Side-chain replacements in a nanobody designed against an Aphanomyces astaci protein

The target was the U3 small nucleolar RNA-associated protein 6 N-terminal domain-containing protein of Aphanomyces astaci, possibly just one domain of it: MADAVQYVMEKMIPELEDLQHLQIFTKDEVRQIVQKRRDFEYTMKRTPLRKVDCLRYIEYELNLDALRRQRKKRMGLTKLSLSDHSGMQRVHNIFDRALMKHRGDVDLWLQHIAFCKNTGSSKLLSKLFTK

The starting binder was this nanobody (VHH): QVQLQESGGGLVQAGGSLRLSCAASGSIFGTKFMTWYRQAPGKQREWVATMLSEGVKVYASSVEGRFTLSRDNAKNTVYLQMNSLKPEDTAVYYCNLLEDSDEYWGQGTQVTVSS

A model of the two together, with the target as the first chain:
Amino acid sequence: MADAVQYVMEKMIPELEDLQHLQIFTKDEVRQIVQKRRDFEYTMKRTPLRKVDCLRYIEYELNLDALRRQRKKRMGLTKLSLSDHSGMQRVHNIFDRALMKHRGDVDLWLQHIAFCKNTGSSKLLSKLFTK
Amino acid sequence: QVQLQESGGGLVQAGGSLRLSCAASGSIFGTKFMTWYRQAPGKQREWVATMLSEGVKVYASSVEGRFTLSRDNAKNTVYLQMNSLKPEDTAVYYCNLLEDSDEYWGQGTQVTVSS
Repeated sequence: MADAVQYVMEKMIPELEDLQHLQIFTKDEVRQIVQKRRDFEYTMKRTPLRKVDCLRYIEYELNLDALRRQRKKRMGLTKLSLSDHSGMQRVHNIFDRALMKHRGDVDLWLQHIAFCKNTGSSKLLSKLFTK
Repeated sequence: QVQLQESGGGLVQAGGSLRLSCAASGSIFGTKFMTWYRQAPGKQREWVATMLSEGVKVYASSVEGRFTLSRDNAKNTVYLQMNSLKPEDTAVYYCNLLEDSDEYWGQGTQVTVSS
């Protein structure tokens, strides 16, 4: 039987291979990322799903994306790649899952909307670069 | 077990600035998510700003560009810098800490913006 967490982890493989190929993260660092993400994904399966656990996962992914951008800048890499989009897409997905379990939390909705405005500029920039 | 203390409120003329502080004391473990809310008389509590991570801060559209979050980790204190204040910013401002599914509130600090 396939584990739902394992299925989600397998969908991350192209992003993780991209990060390692570009040498943004080492093989050991990628292994640590996989372990942290697996732990968070199992926590997301708990009943009841706590808002604080969703926010912890979001914080981890935001910090990881900031580190990825910092390293990419220091290395002089300017080309867009798969991993430039995956981190923010994951944060949006975590928000969506949190809101499905906390539908009446108006403030969580407003926080997600505000975050989408911030990343909407990033997605627009990515779209312009493909022209 | 966690105590939150807001400070920095007061009376200010429109266009002025205030800096609110929210200091946390007591045992704080795990992830700390500090959020500012406000409530004007006769109105529902309104979300103002949240620090999602050290590098990512989100603001309500009514305050974006005017209010700024910052944090001093050594003091366990979050700040809300409020610039270009308007009479509609008049409210009691509360800080909120979400930790391990427990939610903590301060007693609030009054901000009054006169025309």

The site was mostly helical. Target Val52, Leu55, Leu62, Phe95, Leu110, Ala114 and Phe115 offered nonpolar surface among charged and polar residues, including Arg50, Lys51, Arg56, Glu59, Asp107, Gln111 and Asn118. The nanobody met it with all three CDR loops and part of its framework. Numbering is sequential along each chain and follows no antibody scheme. Nothing was tested at the bench, so all structures and effects on binding are a model's predictions. Each variant was built from and compared with the current lead, initially the starting binder.

Tyrosine in place of Phe33, in the binder's CDR1, was predicted to destabilize the complex severely. The phenylalanine had rested against target Val52, Leu55, Arg56 and Glu59, and the variant could not be placed reliably. Tyrosine adds only a hydroxyl, so this spot may lack either room or a hydrogen-bond partner for it.

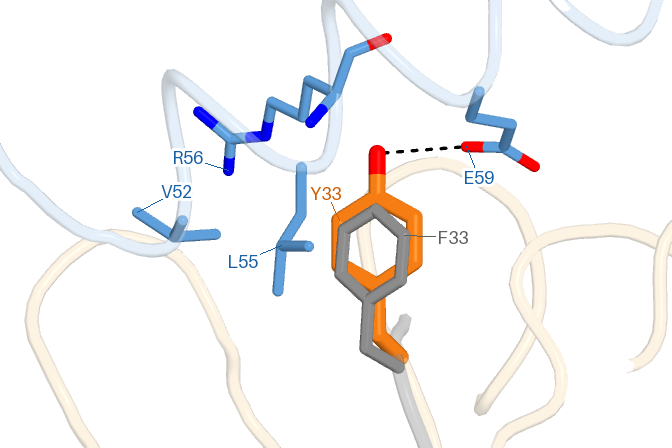
Tyrosine in place of binder Phe33 beside target Val52, Leu55, Arg56 and Glu59, with the old side chain gray, the new one orange and target residues blue. Here and below, any dashes link polar atoms that lie close in one sampled model; the description keeps to bonds found in a majority of the models.

Threonine in place of Ser53, in CDR2, brought a large predicted loss. The binder's serine had lain against target Leu62, and no dependable arrangement emerged with threonine. The extra methyl may have been awkward in this version of the loop, though the contacts did not show why.

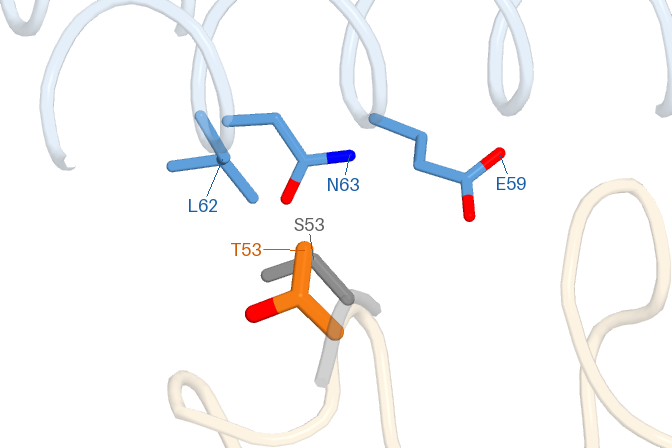
Threonine in place of binder Ser53, with target Glu59, Leu62 and Asn63.

Alanine in place of Val56, glutamine in place of Glu99 and histidine in place of Ser101 were together predicted to be very damaging. Binder Val56 had covered target Leu62 and Phe115, while in CDR3 Glu99 had grazed target Val52 and Ser101 had hydrogen-bonded to target Arg50. The variant's position was uncertain. Less nonpolar cover or a broken hydrogen bond could have contributed, but the effects were inseparable.

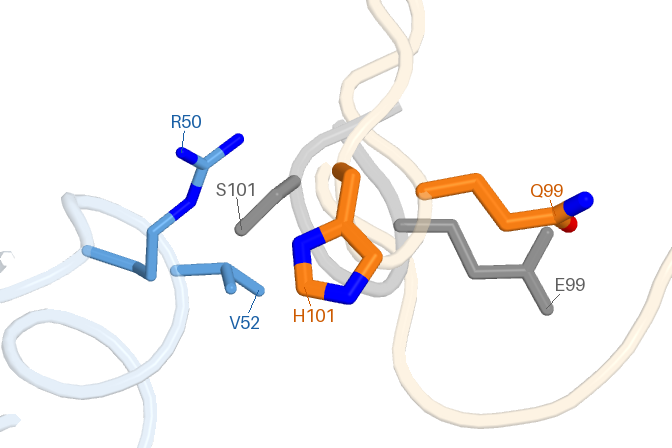
Histidine and glutamine in place of binder Ser101 and Glu99, with target Arg50 and Val52.

Tyrosine in place of Val56, in CDR2, was predicted to stabilize the complex, and this variant became the current lead. The ring kept the valine's partners, target Leu62 and Phe115, and binder Ser53 gained contact with target Glu59. A broad aromatic side chain probably covers this nonpolar patch more fully than a short branched one.

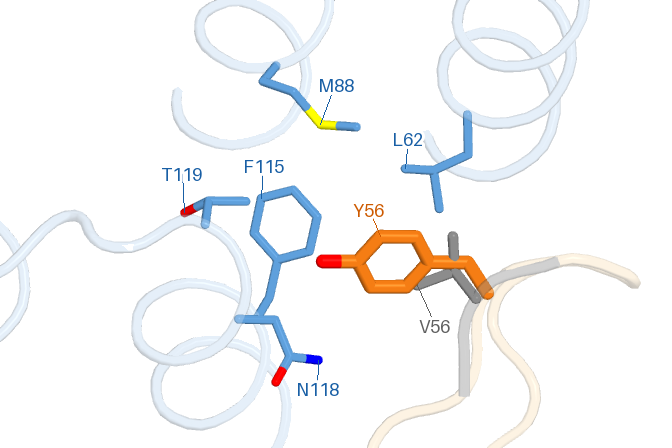
Tyrosine in place of binder Val56, with target Leu62, Met88, Phe115, Asn118 and Thr119.

Aspartate in place of Thr50, glycine in place of Ser53 and methionine in place of Lys57, all in CDR2, gave a steep predicted loss. Binder Thr50 had touched and hydrogen-bonded to target Gln111, Ser53 had met target Glu59 and Leu62, and Lys57 had brushed target Asn118. No credible complex was modelled. Burying a charge or loosening the loop with glycine might each be costly, but neither was tested alone.

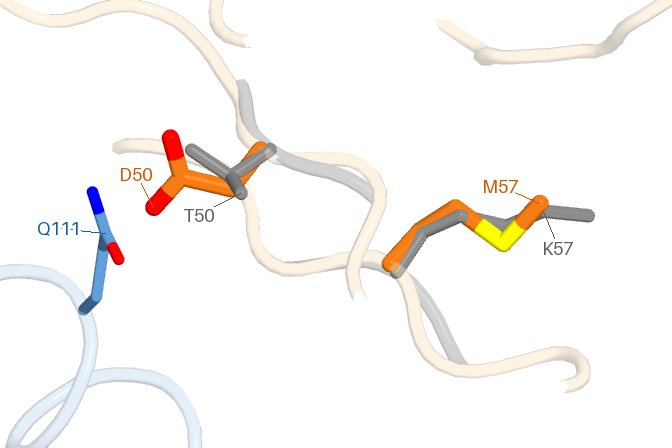
Aspartate and methionine in place of binder Thr50 and Lys57, overlaid on the earlier pose, with target Gln111.

Glutamate in place of Leu98, in CDR3, was predicted to be highly damaging. The binder's leucine had leaned on target Lys51 and Val52, and the variant found no convincing fit. A nearby lysine might seem to invite an acid, but the leucine was probably supplying nonpolar contact, and a carboxylate is costly to pull out of water.

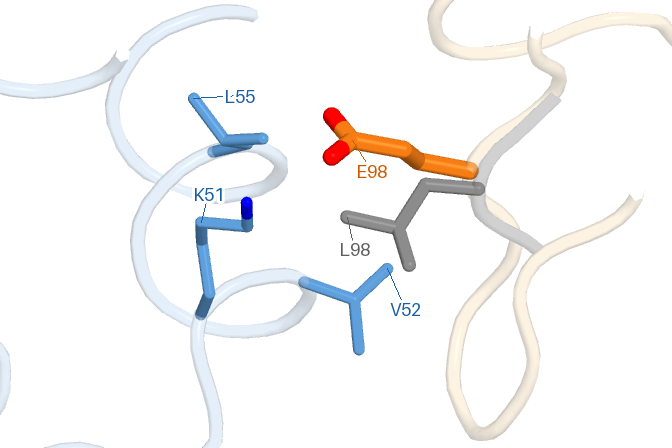
Glutamate in place of binder Leu98, overlaid on the earlier pose, with target Lys51, Val52 and Leu55.

Aspartate in place of Glu99 with glycine in place of Asp102 produced a predicted gain, and both CDR3 replacements were carried forward. Neither old residue had a lasting contact in the current lead. Afterwards binder Asp99 only skimmed target Val52, Gly102 stayed clear, and binder Asp100 came near the like-charged target Asp53. These contacts did not explain the gain, which might reflect loop shape or reduced negative charge.

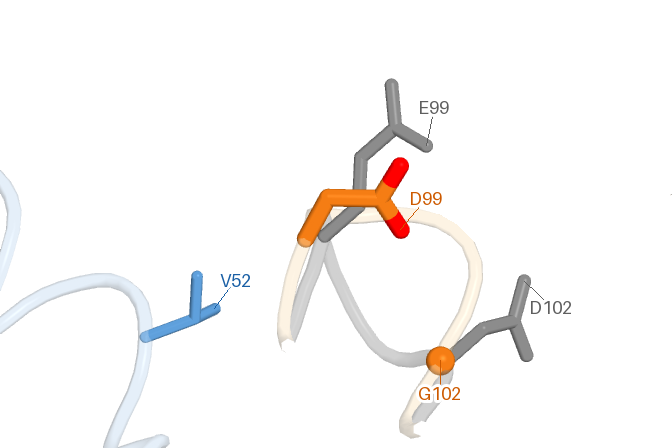
Aspartate and glycine in place of binder Glu99 and Asp102, with target Val52.

Threonine in place of Gly55, alanine in place of Lys57 and isoleucine in place of Val58 were jointly predicted to be advantageous, and all three entered the current lead. Binder position 55 remained out of contact, and Ala57 brushed target Asn118 as the lysine had. Val58 had reached target Gln111, Ala114 and Phe115, whereas Ile58 kept only Gln111, against which binder Thr50 stopped packing. With contacts lost, a better-shaped CDR2 is one possible explanation, and no single replacement can take the credit.

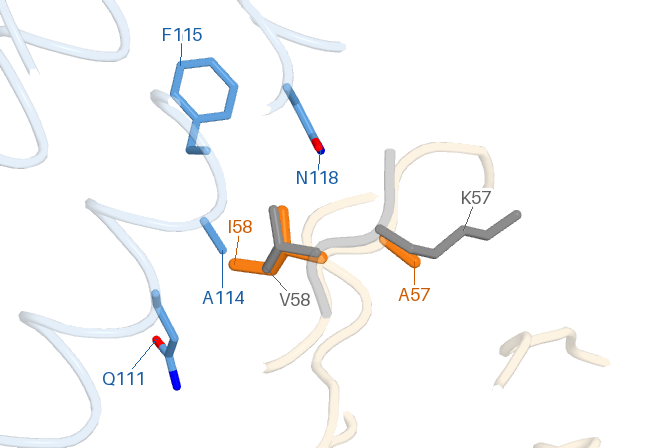
Isoleucine and alanine in place of binder Val58 and Lys57, with target Gln111, Ala114, Phe115 and Asn118.

Serine in place of Phe29 with threonine in place of Ser53 was predicted to be tolerated, leaving the current lead unchanged. Binder position 29, in CDR1, made no steady contact either way. Thr53 pressed against target Glu59, Leu62 and Asn63, which the serine had only grazed, and binder Asp100 gained a backbone hydrogen bond with target Arg50. Perhaps offsetting this, binder Thr50 lost its hydrogen bond to target Gln111, and binder Leu52 left target Phe95.

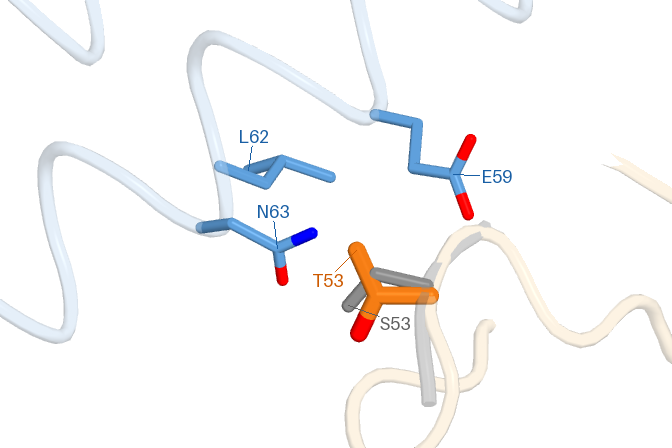
Threonine in place of binder Ser53 in the two-replacement variant, with target Glu59, Leu62 and Asn63.

Threonine in place of Ser53, alone on the current lead, was predicted to be neutral and was not kept. It again sat closer to target Glu59, Leu62 and Asn63, the bond between binder Asp100 and target Arg50 appeared, and binder Leu52 lost target Phe95. The same replacement had caused a large predicted loss in the starting binder, so its effect apparently depended on the surrounding sequence.

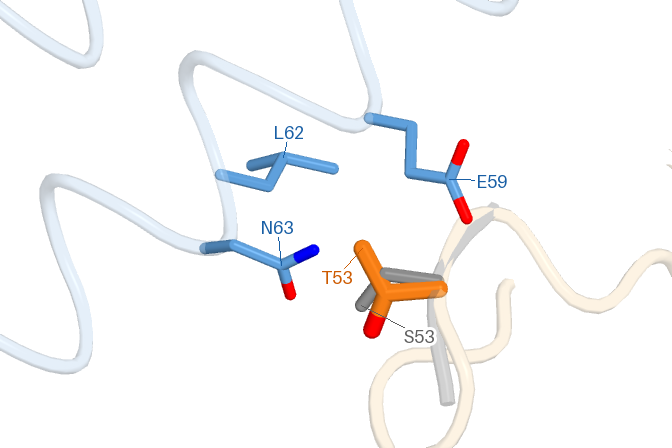
Threonine alone in place of binder Ser53, with target Glu59, Leu62 and Asn63.

Serine in place of Phe29, threonine in place of Ser53 and aspartate in place of Ser101 left predicted stability about level, and none was adopted. Binder positions 29 and 101 had no steady partners before or after, Ser101 having already lost its original bond to target Arg50. Thr53 repeated its apparent trade, with closer contact to target Glu59, Leu62 and Asn63 while binder Leu52 parted from target Phe95.

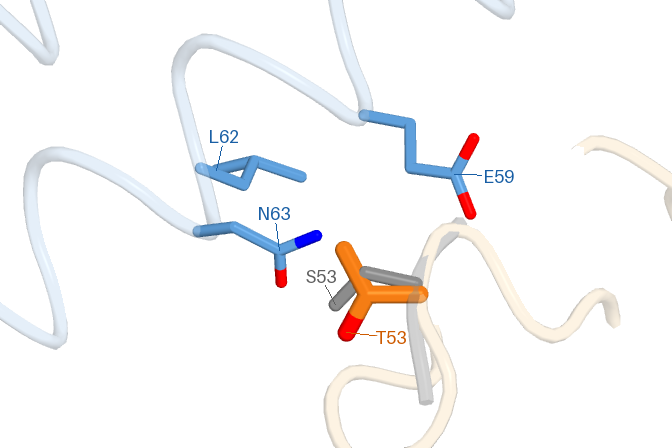
Threonine in place of binder Ser53 in the three-replacement variant, with target Glu59, Leu62 and Asn63.

Threonine in place of Ser53, phenylalanine in place of Tyr56 and aspartate in place of Leu98 were predicted to destabilize the complex greatly. The model could not settle on a placement. By now binder Tyr56 both covered target Leu62 and Phe115 and hydrogen-bonded to target Asn118, a bond phenylalanine cannot make. Binder Leu98 had touched target Val52, and an acid there had already fared badly. Since Thr53 alone was tolerated in this lead, suspicion falls on the other two, without separating them.

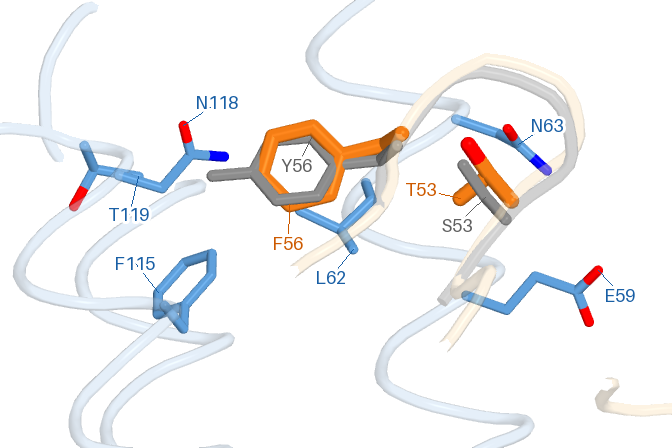
Phenylalanine and threonine in place of binder Tyr56 and Ser53, with target Glu59, Leu62, Asn63, Phe115, Asn118 and Thr119.

Aspartate in place of Ser101 gave no appreciable predicted gain or loss, so the current lead stood. Neither side chain held on to the target, suggesting that this CDR3 position faced water, where a charge is easily accommodated.

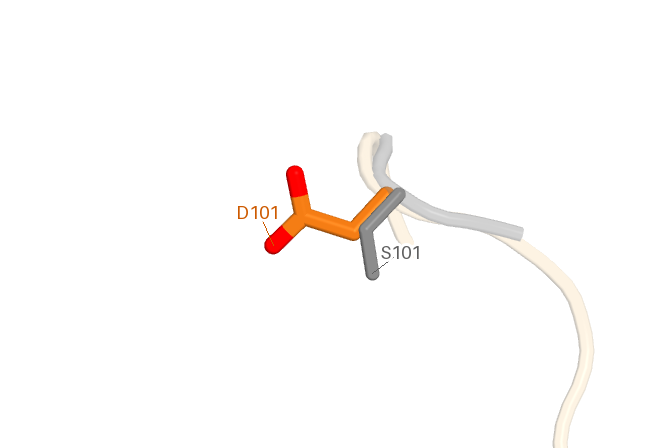
Aspartate in place of binder Ser101, with no target residue near enough to be drawn.

Arginine in place of Gly30, glutamate in place of Tyr56 and phenylalanine in place of Leu98 led to a heavy predicted loss. Binder Gly30, in CDR1, had lightly touched target Glu59, Tyr56 had engaged target Leu62, Phe115 and Asn118, and Leu98 had met target Val52. No trustworthy structure resulted. An acid on the nonpolar patch is a plausible cause, though added bulk at either other position could also have mattered.

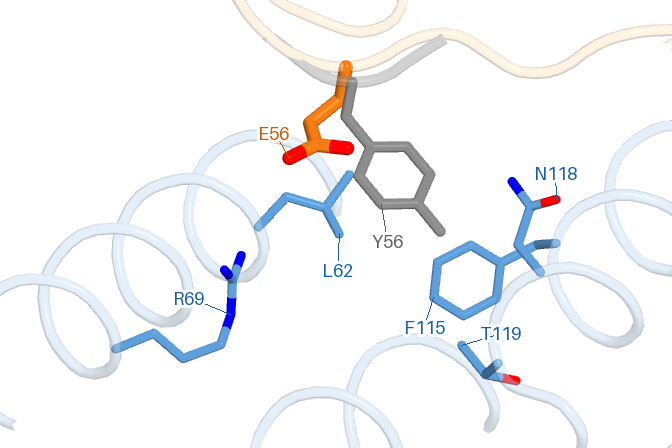
Glutamate in place of binder Tyr56, overlaid on the earlier pose, with target Leu62, Arg69, Phe115, Asn118 and Thr119.

Isoleucine in place of Leu52, in CDR2, was predicted to be strongly damaging. The binder's leucine had reached target Leu62 and Phe95. Isoleucine kept Leu62 but met Glu59 instead of Phe95, while binder Ser53 gained a hydrogen bond to target Asn63. Branching nearer the backbone may fit this space poorly. Losing Phe95 is unlikely to be the whole explanation, because the tolerated Thr53 variants lost it too.

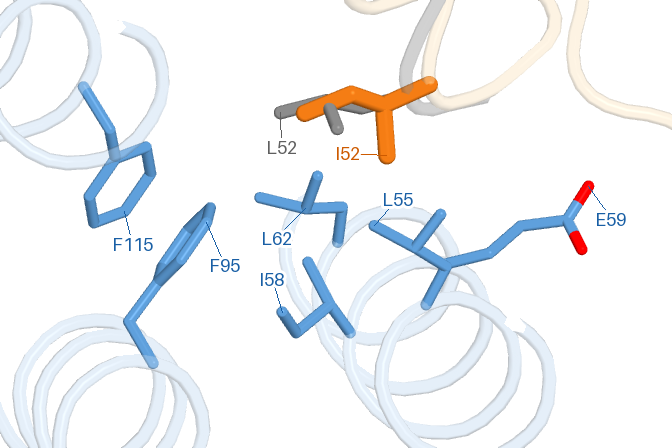
Isoleucine in place of binder Leu52, with target Leu55, Ile58, Glu59, Leu62, Phe95 and Phe115.

Tyrosine in place of Ser53 with glutamate in place of Asp99 was predicted to destabilize the complex sharply. Binder Ser53 had skimmed target Glu59, Leu62 and Asn63, and Asp99 had skimmed target Val52 and Arg56. The variant's docking was unresolved. A ring might crowd the helix, but the reversal at position 99 also undid part of an earlier advantageous pair.

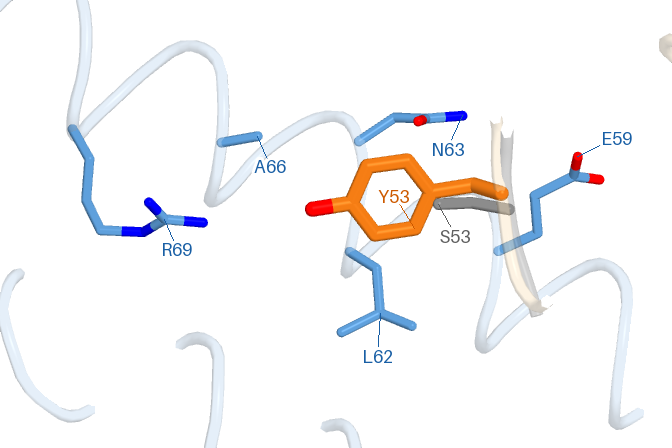
Tyrosine in place of binder Ser53, with target Glu59, Leu62, Asn63, Ala66 and Arg69.

Serine in place of Tyr56 caused a large predicted loss. The tyrosine's contacts with target Leu62, Phe115 and Asn118 vanished, the serine found no steady partner, and the nanobody shifted, with binder Leu52 leaving target Phe95. A hydroxyl alone was apparently insufficient without the ring's reach and nonpolar surface.

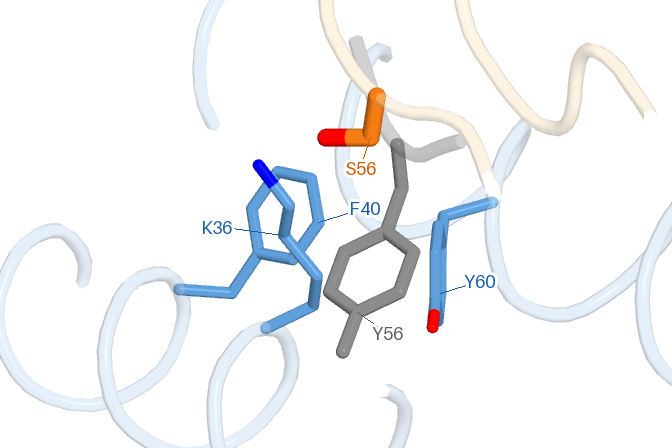
Serine in place of binder Tyr56, with the old binder overlaid on the new pose and target Lys36, Phe40 and Tyr60 drawn.

The best design overall carried Thr55, Tyr56, Ala57, Ile58, Asp99 and Gly102, and showed a large predicted gain over the start, with a confidently modelled interface: QVQLQESGGGLVQAGGSLRLSCAASGSIFGTKFMTWYRQAPGKQREWVATMLSETYAIYASSVEGRFTLSRDNAKNTVYLQMNSLKPEDTAVYYCNLLDDSGEYWGQGTQVTVSS

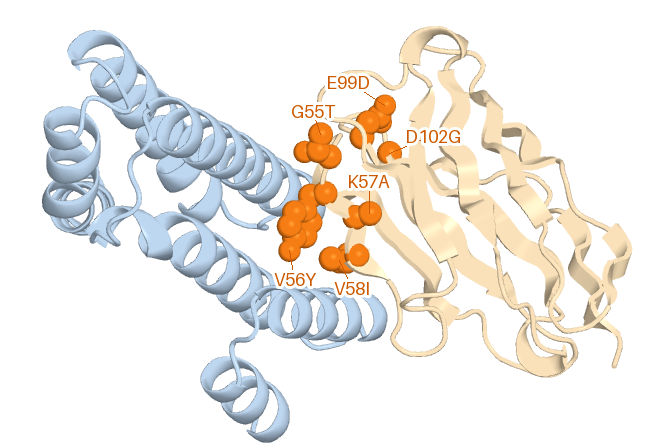
The whole final complex, with the target pale blue, the binder pale orange and side chains that differ from the start as orange spheres.

For this target, the predictions favor well-fitted nonpolar side chains supported by polar contacts. The clearest preference is tyrosine at binder position 56, covering target Leu62 and Phe115 and hydrogen-bonding to Asn118. They also favor keeping binder Phe33 against target Val52, Leu55, Arg56 and Glu59, binder Leu52 against target Leu62 and Phe95, and binder Leu98 against target Val52.

Other modelled contacts were never tested individually. Framework Trp47 lay against target Asp107, Leu110, Gln111 and Ala114, binder Thr50 and Ile58 met target Gln111, and binder Thr31 touched target Arg56. Binder Asp100 formed salt bridges with target Arg50 and Arg56 despite sitting near target Asp53.

The predictions favor a small serine or, in the improved background, threonine at binder position 53, and allow some freedom at 29 and 101. They argue against serine at 56, an acid at 98, and even the conservative-looking tyrosine at 33 or isoleucine at 52.